# Mutating a minibinder against PFL_1499

The target is the UPF0260 protein PFL_1499, or possibly one domain of it. Its binding site combines a strand, neighboring aromatic side chains and several arginine-bearing loops.

Target sequence: MAAKVEPFWIRKTLEQLDQDEWESLCDGCGLCCLQKLEDEDDNSVYYTRIACKLLDLKTCQCSDYPNRRDSVPDCIQLTPGKADEFKWLPRTCGYRLVSEGKDLPLWHHLVCGDRDAVHHERISQSGRMLAEGSVAEEDWEDHLIFRAG

Starting minibinder, 73 residues: RLTLEEVLERLERAIAGDAEVTDLWFTKEEMDEELFDRLFFEVLRYANDNPNINMLIEERPGGYRVRIRRFPQ

Folding the sequences together gives this model.
């Protein structure tokens, strides 16, 4: 009898994940690679639909999280030791959901087996993101899409 | 408490309108965090379907807001 084993993101803590498991939590939506603005008065952070230069707007793939901070200085580092900061990630993000003890959504590739489901379900903003150079920085505040938190 | 269907009806009406900026407000008596999470998913989907608008969803003091802004094409 093959026992039904709970998925690793339910069974394991973030600290117990190996590298492949850790990287697989990313749903490929690209939302975390969107440019962010911080309100100077209250330090609120807002995501914009303005894509960083490294993000492919069709595929929503960004492979350079450490260097994104040169463009958006409040970018969250994705390590298990930073899980307390994951509340600032998008509410749909696999890293945030698992850090909060929640299950992954049905469109997540770990659940459905289809890496393109995040695009087919229109969670990624692949057709609506704006290239960084297409919008002047003083106009980015017109393109806020959600507040972090 | 509002239902998701009632919230989406208001959202669709706002999307169909002509105003340059429309704000939808929901009190925490009308909307709990679970409903807000569901609304968050739906706003991402609606925004993807409506290229001439920008949608901002956020929790604010006193409630939840969806701001819809229209851009000329």
């Amino acid at each position: 009898m093959a026992a039904k084993v709970e998925p690793f993101w339910i069974r394991k803590t973030l600290e117990q994940l190996d590298q492949d498991e850790w990287e697989s939590l990313c749903d490929g939506c690209g939302l975390c690679c969107l440019q962010k603005l911080e309100d100077e008065d209250d330090n609120s952070v807002y995501y914009t639909r303005i894509a960083c230069k490294l993000l492919d707007l069709k595929t929503c793939q960004c492979s350079d999280y450490p260097n994104r901070r040169d463009s958006v200085p409040d970018c969250i580092q994705l390590t298990p030791g930073k899980a307390d900061e994951f509340k600032w990630l998008p509410r749909t993000c696999g890293y945030r959901l698992v850090s909060e003890g929640k299950d992954l959504p049905l469109w997540h590739h770990l659940v459905c087996g289809d890496r393109d489901a995040v695009h087919h379900e229109r969670i990624s903003q692949s057709g609506r993101m704006l290239a960084e150079g297409s919008v002047a920085e003083e106009d980015w505040e017109d393109h806020l899409i959600f507040r972090a938190g | 408490r509002l239902t998701l269907e009632e919230v989406l009806e208001r959202l669709e009406r706002a999307i169909a309108g002509d105003a340059e900026v429309t704000d939808l407000w929901f009190t925490k008596e009308e909307m709990d965090e679970e409903l807000f999470d569901r609304l968050f998913f739906e706003v991402l989907r609606y925004a993807n379907d409506n290229p001439n608008i920008n949608m901002l969803i956020e929790e604010r003091p006193g409630g939840y807001r969806v701001r819809i802004r229209r851009f000329p094409q």

At the start, the binder's second helix lay against target Arg91 and the stretch from Glu121 to Gln125, while its second strand paired with target Ile145 and Arg147. All structures and effects on binding described here were computed, with the effects judged by an interface score rather than by experiment. Each design was made from, and compared with, the best design so far.

## Design 1: Glu58→Lys

Binder Glu58, on the second strand, hydrogen-bonded to target Tyr46 and rested against Arg147. The mutant was a far poorer predicted binder and could not be placed reliably on the target. Putting a positive charge beside the target's arginine probably caused repulsion.

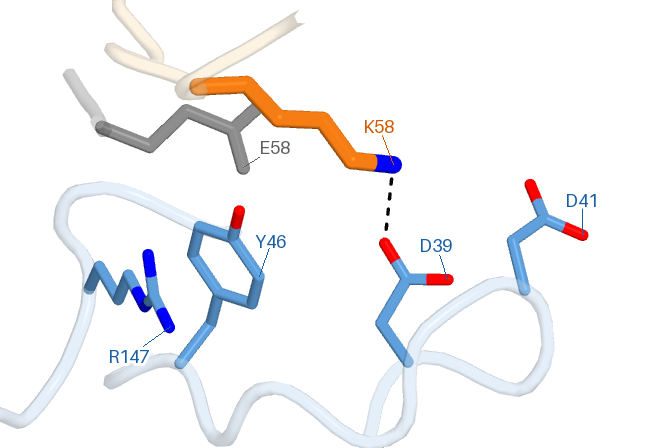
Glu58→Lys, with the old side chain gray, the new one orange, and target Asp39, Asp41, Tyr46 and Arg147 blue. Dashes in these pictures mark polar contacts in a single prediction; the text counts only contacts that most of the models share.

## Design 2: Phe36→Met, Met55→Val, Phe71→Leu

Binder Phe36, in the second helix, contacted target Arg91. Strand residue Met55 grazed target Leu144 and Ile145, and loop residue Phe71 met target Asp142 and His143. This design was far inferior by the score, with no dependable binding mode. Removing aromatic rings may have mattered, but no mutation can be singled out.

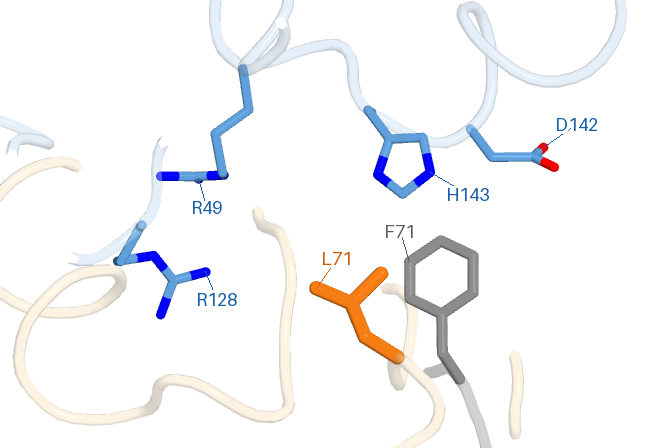
Phe71→Leu near target Asp142 and His143.

## Design 3: Arg45→Thr, Pro51→Gln, Glu58→Tyr

Binder Arg45, in the second helix, formed a salt bridge with target Glu121, loop residue Pro51 touched target Arg128, and Glu58 met target Tyr46 and Arg147. The score hardly moved. Thr45 touched only target Arg122, Gln51 hydrogen-bonded to the backbone of target Gly127, and Tyr58 lay against Tyr46 and Arg147. Gains may have offset losses.

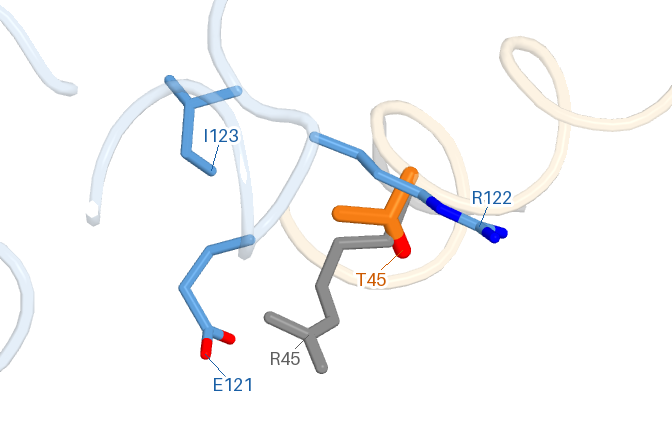
Arg45→Thr beside target Glu121, Arg122 and Ile123.

## Design 4: Phe41→Val

Binder Phe41, in the second helix, had no persistent target contact. Valine made a better predicted binder and was carried forward. It only brushed target Thr92, Trp107 and Ile123, so the smaller side chain may have helped by letting the helix settle.

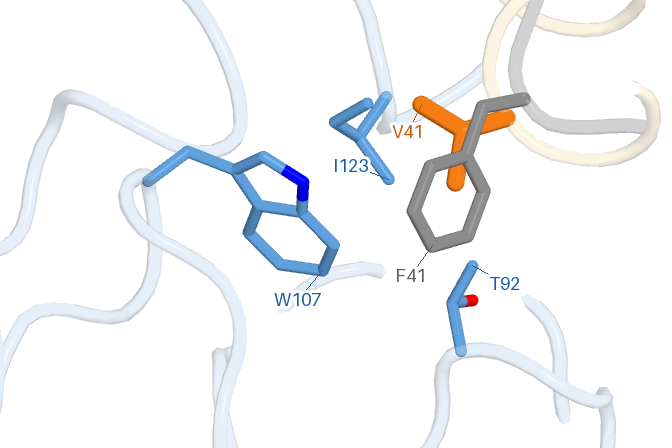
Phe41→Val with target Thr92, Trp107 and Ile123.

## Design 5: Arg45→Leu, Ile57→Val

Binder Arg45 engaged target Glu121, Arg122 and Ile123. Strand residue Ile57 paired its backbone with target Ile145 and Arg147 and leaned on Phe146. The result was inferior by the score. Val57 preserved its contacts, but Leu45 retained only Arg122, and binder Asn48 lost its bond to target Ser124. Weaker helix anchoring is plausible, although design 3 had tolerated losing the Glu121 bridge.

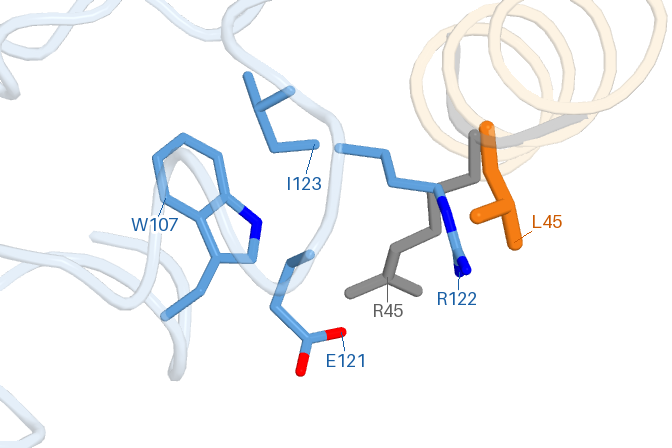
Arg45→Leu near target Trp107, Glu121, Arg122 and Ile123.

## Design 6: Leu56→Pro

On the second strand, binder Leu56 nestled against target Tyr46, Leu144, Ile145 and Phe146. Predicted binding was essentially unchanged. Proline kept only Leu144, but a new salt bridge from binder Arg60 to target Asp42 may have compensated.

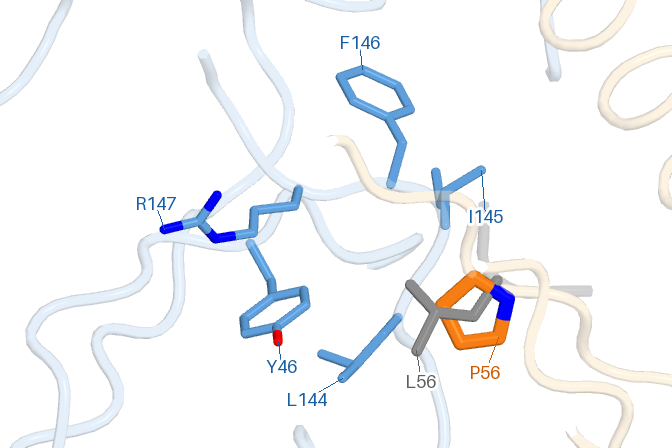
Leu56→Pro beside target Tyr46 and Leu144 through Arg147.

## Design 7: Ile53→Val, Met55→Leu

Both binder strand residues grazed target Arg128, and Met55 also brushed Leu144 and Ile145. The pair proved superior by the score and joined Val41 in the best design so far. Val53 had no lasting contact, and Leu55 only skimmed target Arg49, Leu144 and Ile145, so the contacts do not explain the gain.

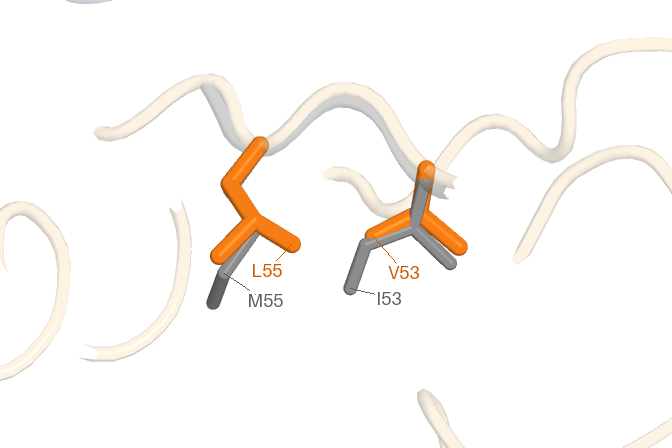
Met55→Leu and Ile53→Val, with no target residue close enough to draw.

## Design 8: Phe40→Tyr, Asn54→Trp

Binder helix residue Phe40 sat against target Arg91, Thr92 and Phe146. Strand residue Asn54 hydrogen-bonded to target Arg49 and the Leu144 backbone. A far poorer predicted binder resulted. Tyr40 kept the same neighbors, whereas Trp54 traded its hydrogen bonds for contact with target His143. Losing that compact polar link is a likely cause, though it was not tested alone.

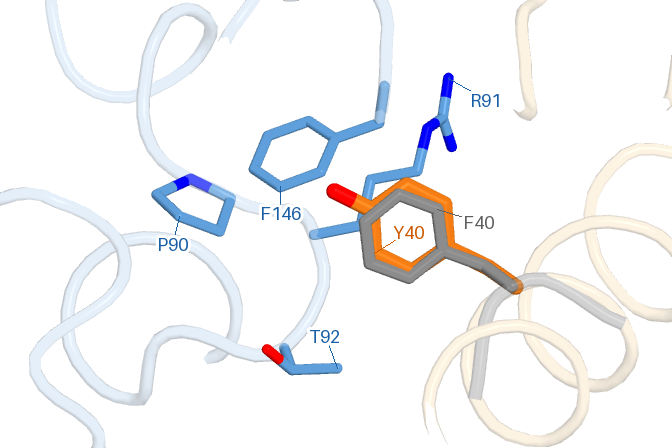
Phe40→Tyr with target Pro90, Arg91, Thr92 and Phe146.

## Design 9: Arg1→Pro

The binder's N-terminal Arg1 made no regular contact with the target. The design scored about the same. Proline was equally uninvolved, which probably explains the indifference.

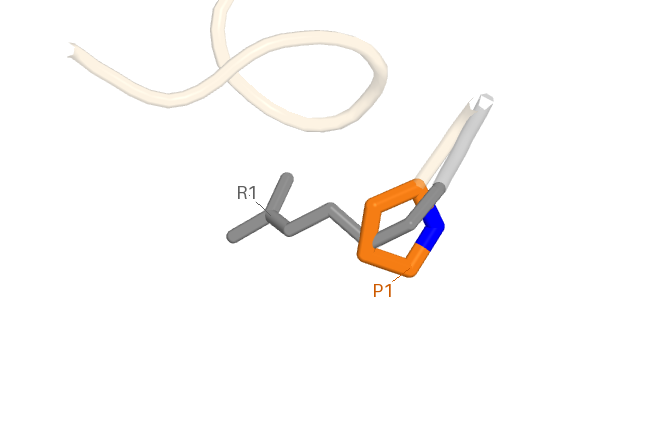
Arg1→Pro, with no target residue within drawing range.

## Design 10: Arg45→Tyr, Val53→Phe, Glu58→Asn

Binder Arg45 bridged to target Glu121, Val53 had no steady partner, and Glu58 met target Tyr46 and Arg147. By the score, the combination was far inferior. Tyr45 touched only target Arg122, Phe53 grazed target Arg128, and Asn58 kept the Tyr46 bond. Binder Asn48 and Glu59 lost hydrogen bonds to the target, suggesting that both helix and strand had been disturbed.

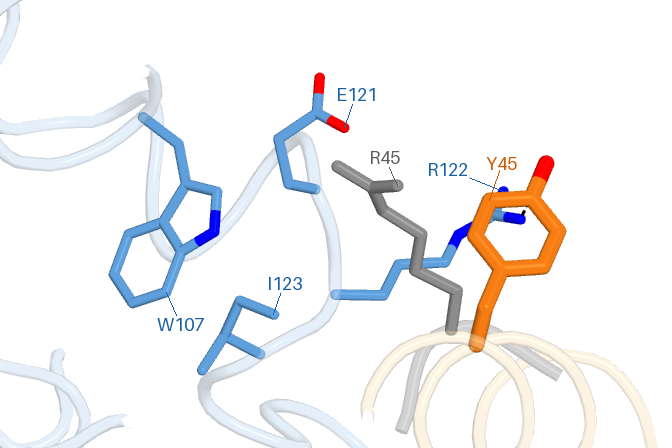
Arg45→Tyr near target Trp107, Glu121, Arg122 and Ile123.

## Design 11: Phe40→Ile, Leu55→Val

Binder Phe40 contacted target Arg91, Thr92 and Phe146, while Leu55 lay at the interface's margin. This was a much poorer predicted binder. Val55 remained marginal, but Ile40 lost all steady contact, and binder Asp37 and Leu44 parted from target Lys102 and Gln125, respectively. A short, branched side chain probably could not replace the ring in seating the helix, although Val55 may have contributed.

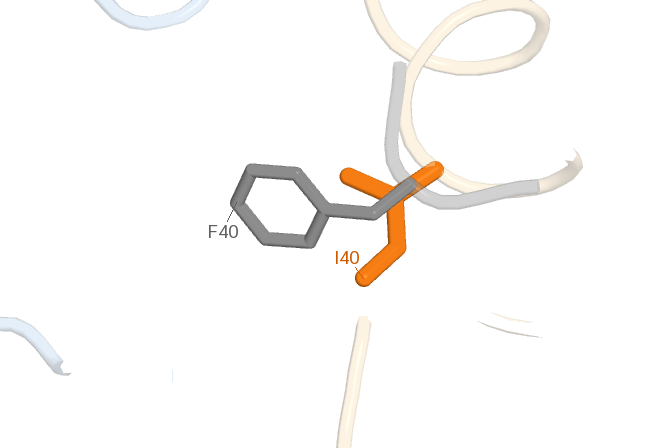
Phe40→Ile, with the old binder laid onto the new pose and no target residue near enough to draw.

## Design 12: Glu34→Ala

Binder Glu34, in the second helix, had no stable target partner. The mutation left the score about level. Alanine found no partner either, so this charge appeared dispensable.

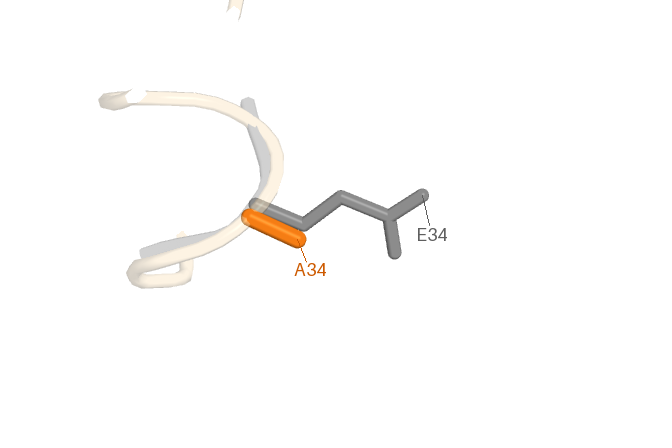
Glu34→Ala, with no target residue close enough to show.

## Design 13: Phe36→Tyr, Asn52→His, Ile68→Val

Binder Phe36 rested on target Arg91, while Asn52 in a loop and Ile68 in the third strand lacked steady contacts. The design was a poorer predicted binder. None of the new residues held on to the target, and binder Glu33 and Asp37 lost their salt bridges to Arg91. That end of the helix may have shifted, but the responsible mutation is unclear.

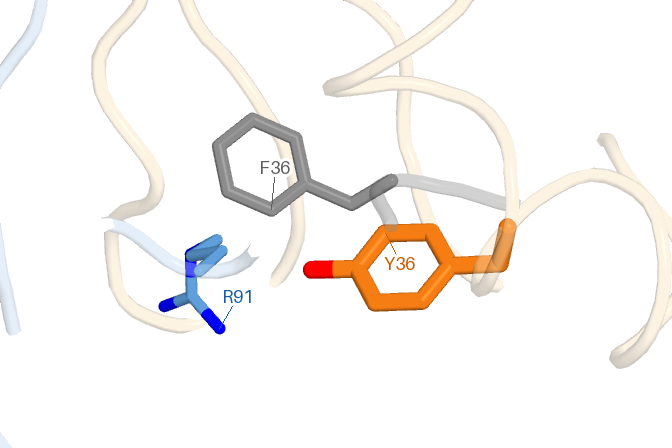
Phe36→Tyr and target Arg91.

## Design 14: Asn48→Arg, Ile57→Val, Arg60→Gln

Binder helix residue Asn48 hydrogen-bonded to the backbone of target Arg122 and Ser124. On the strand, Ile57 met target Phe146, and Arg60 bonded to target Tyr46 near the like-charged Arg147. The score showed no real difference. Arg48 reached the backbone of target His119, Ser124 and Ser126, Val57 kept its contacts, and Gln60 barely reached the target. These effects may have canceled.

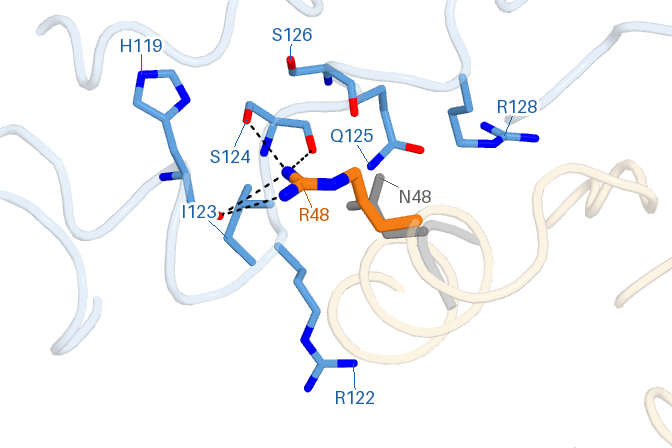
Asn48→Arg with target His119, Arg122 through Ser126, and Arg128.

## Design 15: Arg45→Lys

Binder Arg45 had a salt bridge and a hydrogen bond to target Glu121. Lysine gave a comparable predicted binder. It lost both links but still lay against target Arg122 and Ile123, suggesting that the Glu121 interaction was not essential.

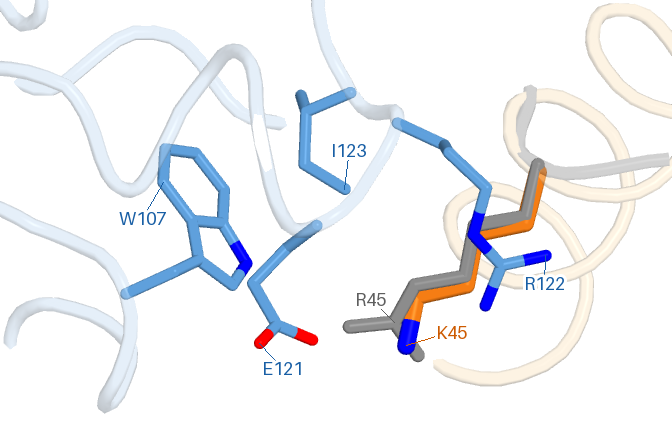
Arg45→Lys beside target Trp107, Glu121, Arg122 and Ile123.

## Design 16: Phe36→Tyr, Leu56→Phe, Pro61→Phe

Binder Phe36 touched target Arg91, Leu56 met target Tyr46 and Leu144 through Phe146, and loop residue Pro61 had no steady contact. The design was superior by the score, and all three mutations were kept. Tyr36 and Phe56 retained their predecessors' partners, and Phe61 gained none. Binder Arg60 formed a salt bridge with target Asp42, while Glu58 lost its bond to Tyr46. A larger ring at 56 may have filled the hydrophobic patch better, but its contribution was not isolated.

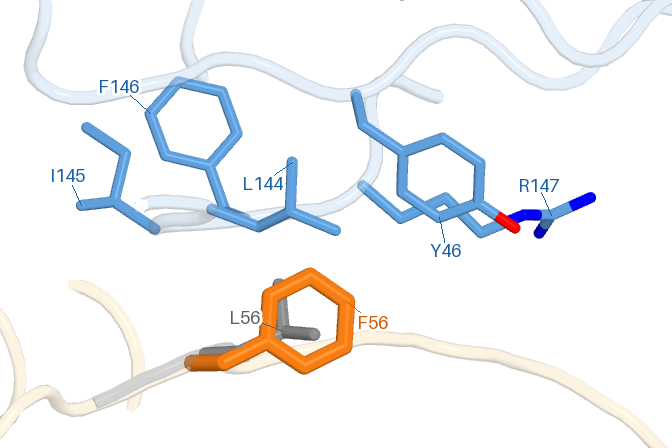
Leu56→Phe beside target Tyr46 and Leu144 through Arg147.

## Design 17: Phe40→Tyr, Asp49→Leu, Ile57→Val

Binder Phe40 and Ile57 both touched target Phe146, and helix residue Asp49 formed a salt bridge with target Arg122. Together, the mutations made a poorer predicted binder. Tyr40 added a hydrogen bond to the target's Arg91 backbone and Val57 kept its contacts, but Leu49 could only lie against Arg122. Losing the charge pair may have cost most, though both designs containing Tyr40 scored lower.

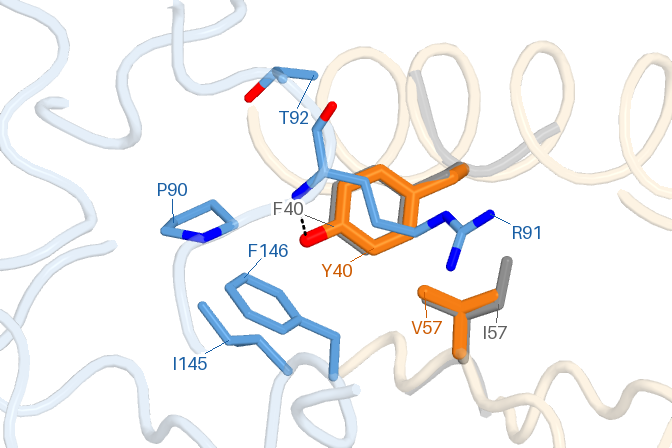
Phe40→Tyr and Ile57→Val with target Pro90, Arg91, Thr92, Ile145 and Phe146.

## Design 18: Ile57→Phe

Binder Ile57 paired with the target's strand and pressed its side chain against target Phe146. Phenylalanine was far inferior by the score. The backbone bonds survived, but the Phe146 contact vanished, suggesting that the ring did not fit where the smaller, branched isoleucine and valine did.

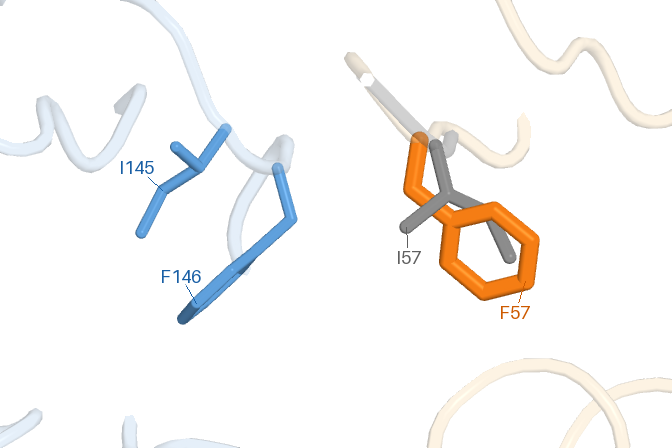
Ile57→Phe next to target Ile145 and Phe146.

## The best design

Design 16 was the best overall, a far better predicted binder than the start, with a confidently modelled interface. It carried Phe36→Tyr, Phe41→Val, Ile53→Val, Met55→Leu, Leu56→Phe and Pro61→Phe.

Final sequence: RLTLEEVLERLERAIAGDAEVTDLWFTKEEMDEELYDRLFVEVLRYANDNPNVNLFIEERFGGYRVRIRRFPQ

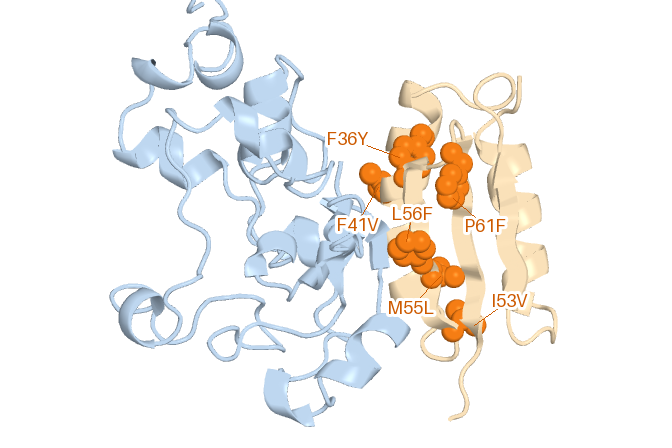
The final complex, with the target pale blue, the binder pale orange and side chains that differ from the start as orange spheres.

## What the target wants

Along the binder's helix, the predictions favor acidic residues at 33, 37 and 49, facing target Arg91, Lys102 and Arg122. They favor an aromatic ring at 36, phenylalanine at 40, the smaller valine at 41, and a hydrogen-bond donor at 48. Position 45 accepted arginine or lysine, whereas designs with leucine or tyrosine there scored lower.

Along the binder's strand, they favor backbone pairing with target Ile145 and Arg147, a compact polar residue at 54, a hydrophobic one such as phenylalanine at 56, and isoleucine at 57. Val53 and Leu55 helped as a pair despite making little contact.

The clearest things to avoid are lysine at binder position 58 and phenylalanine at 57, each of which sharply lowered predicted binding on its own. Isoleucine at 40 and tryptophan at 54 are also suspect, though they were tested only alongside other mutations.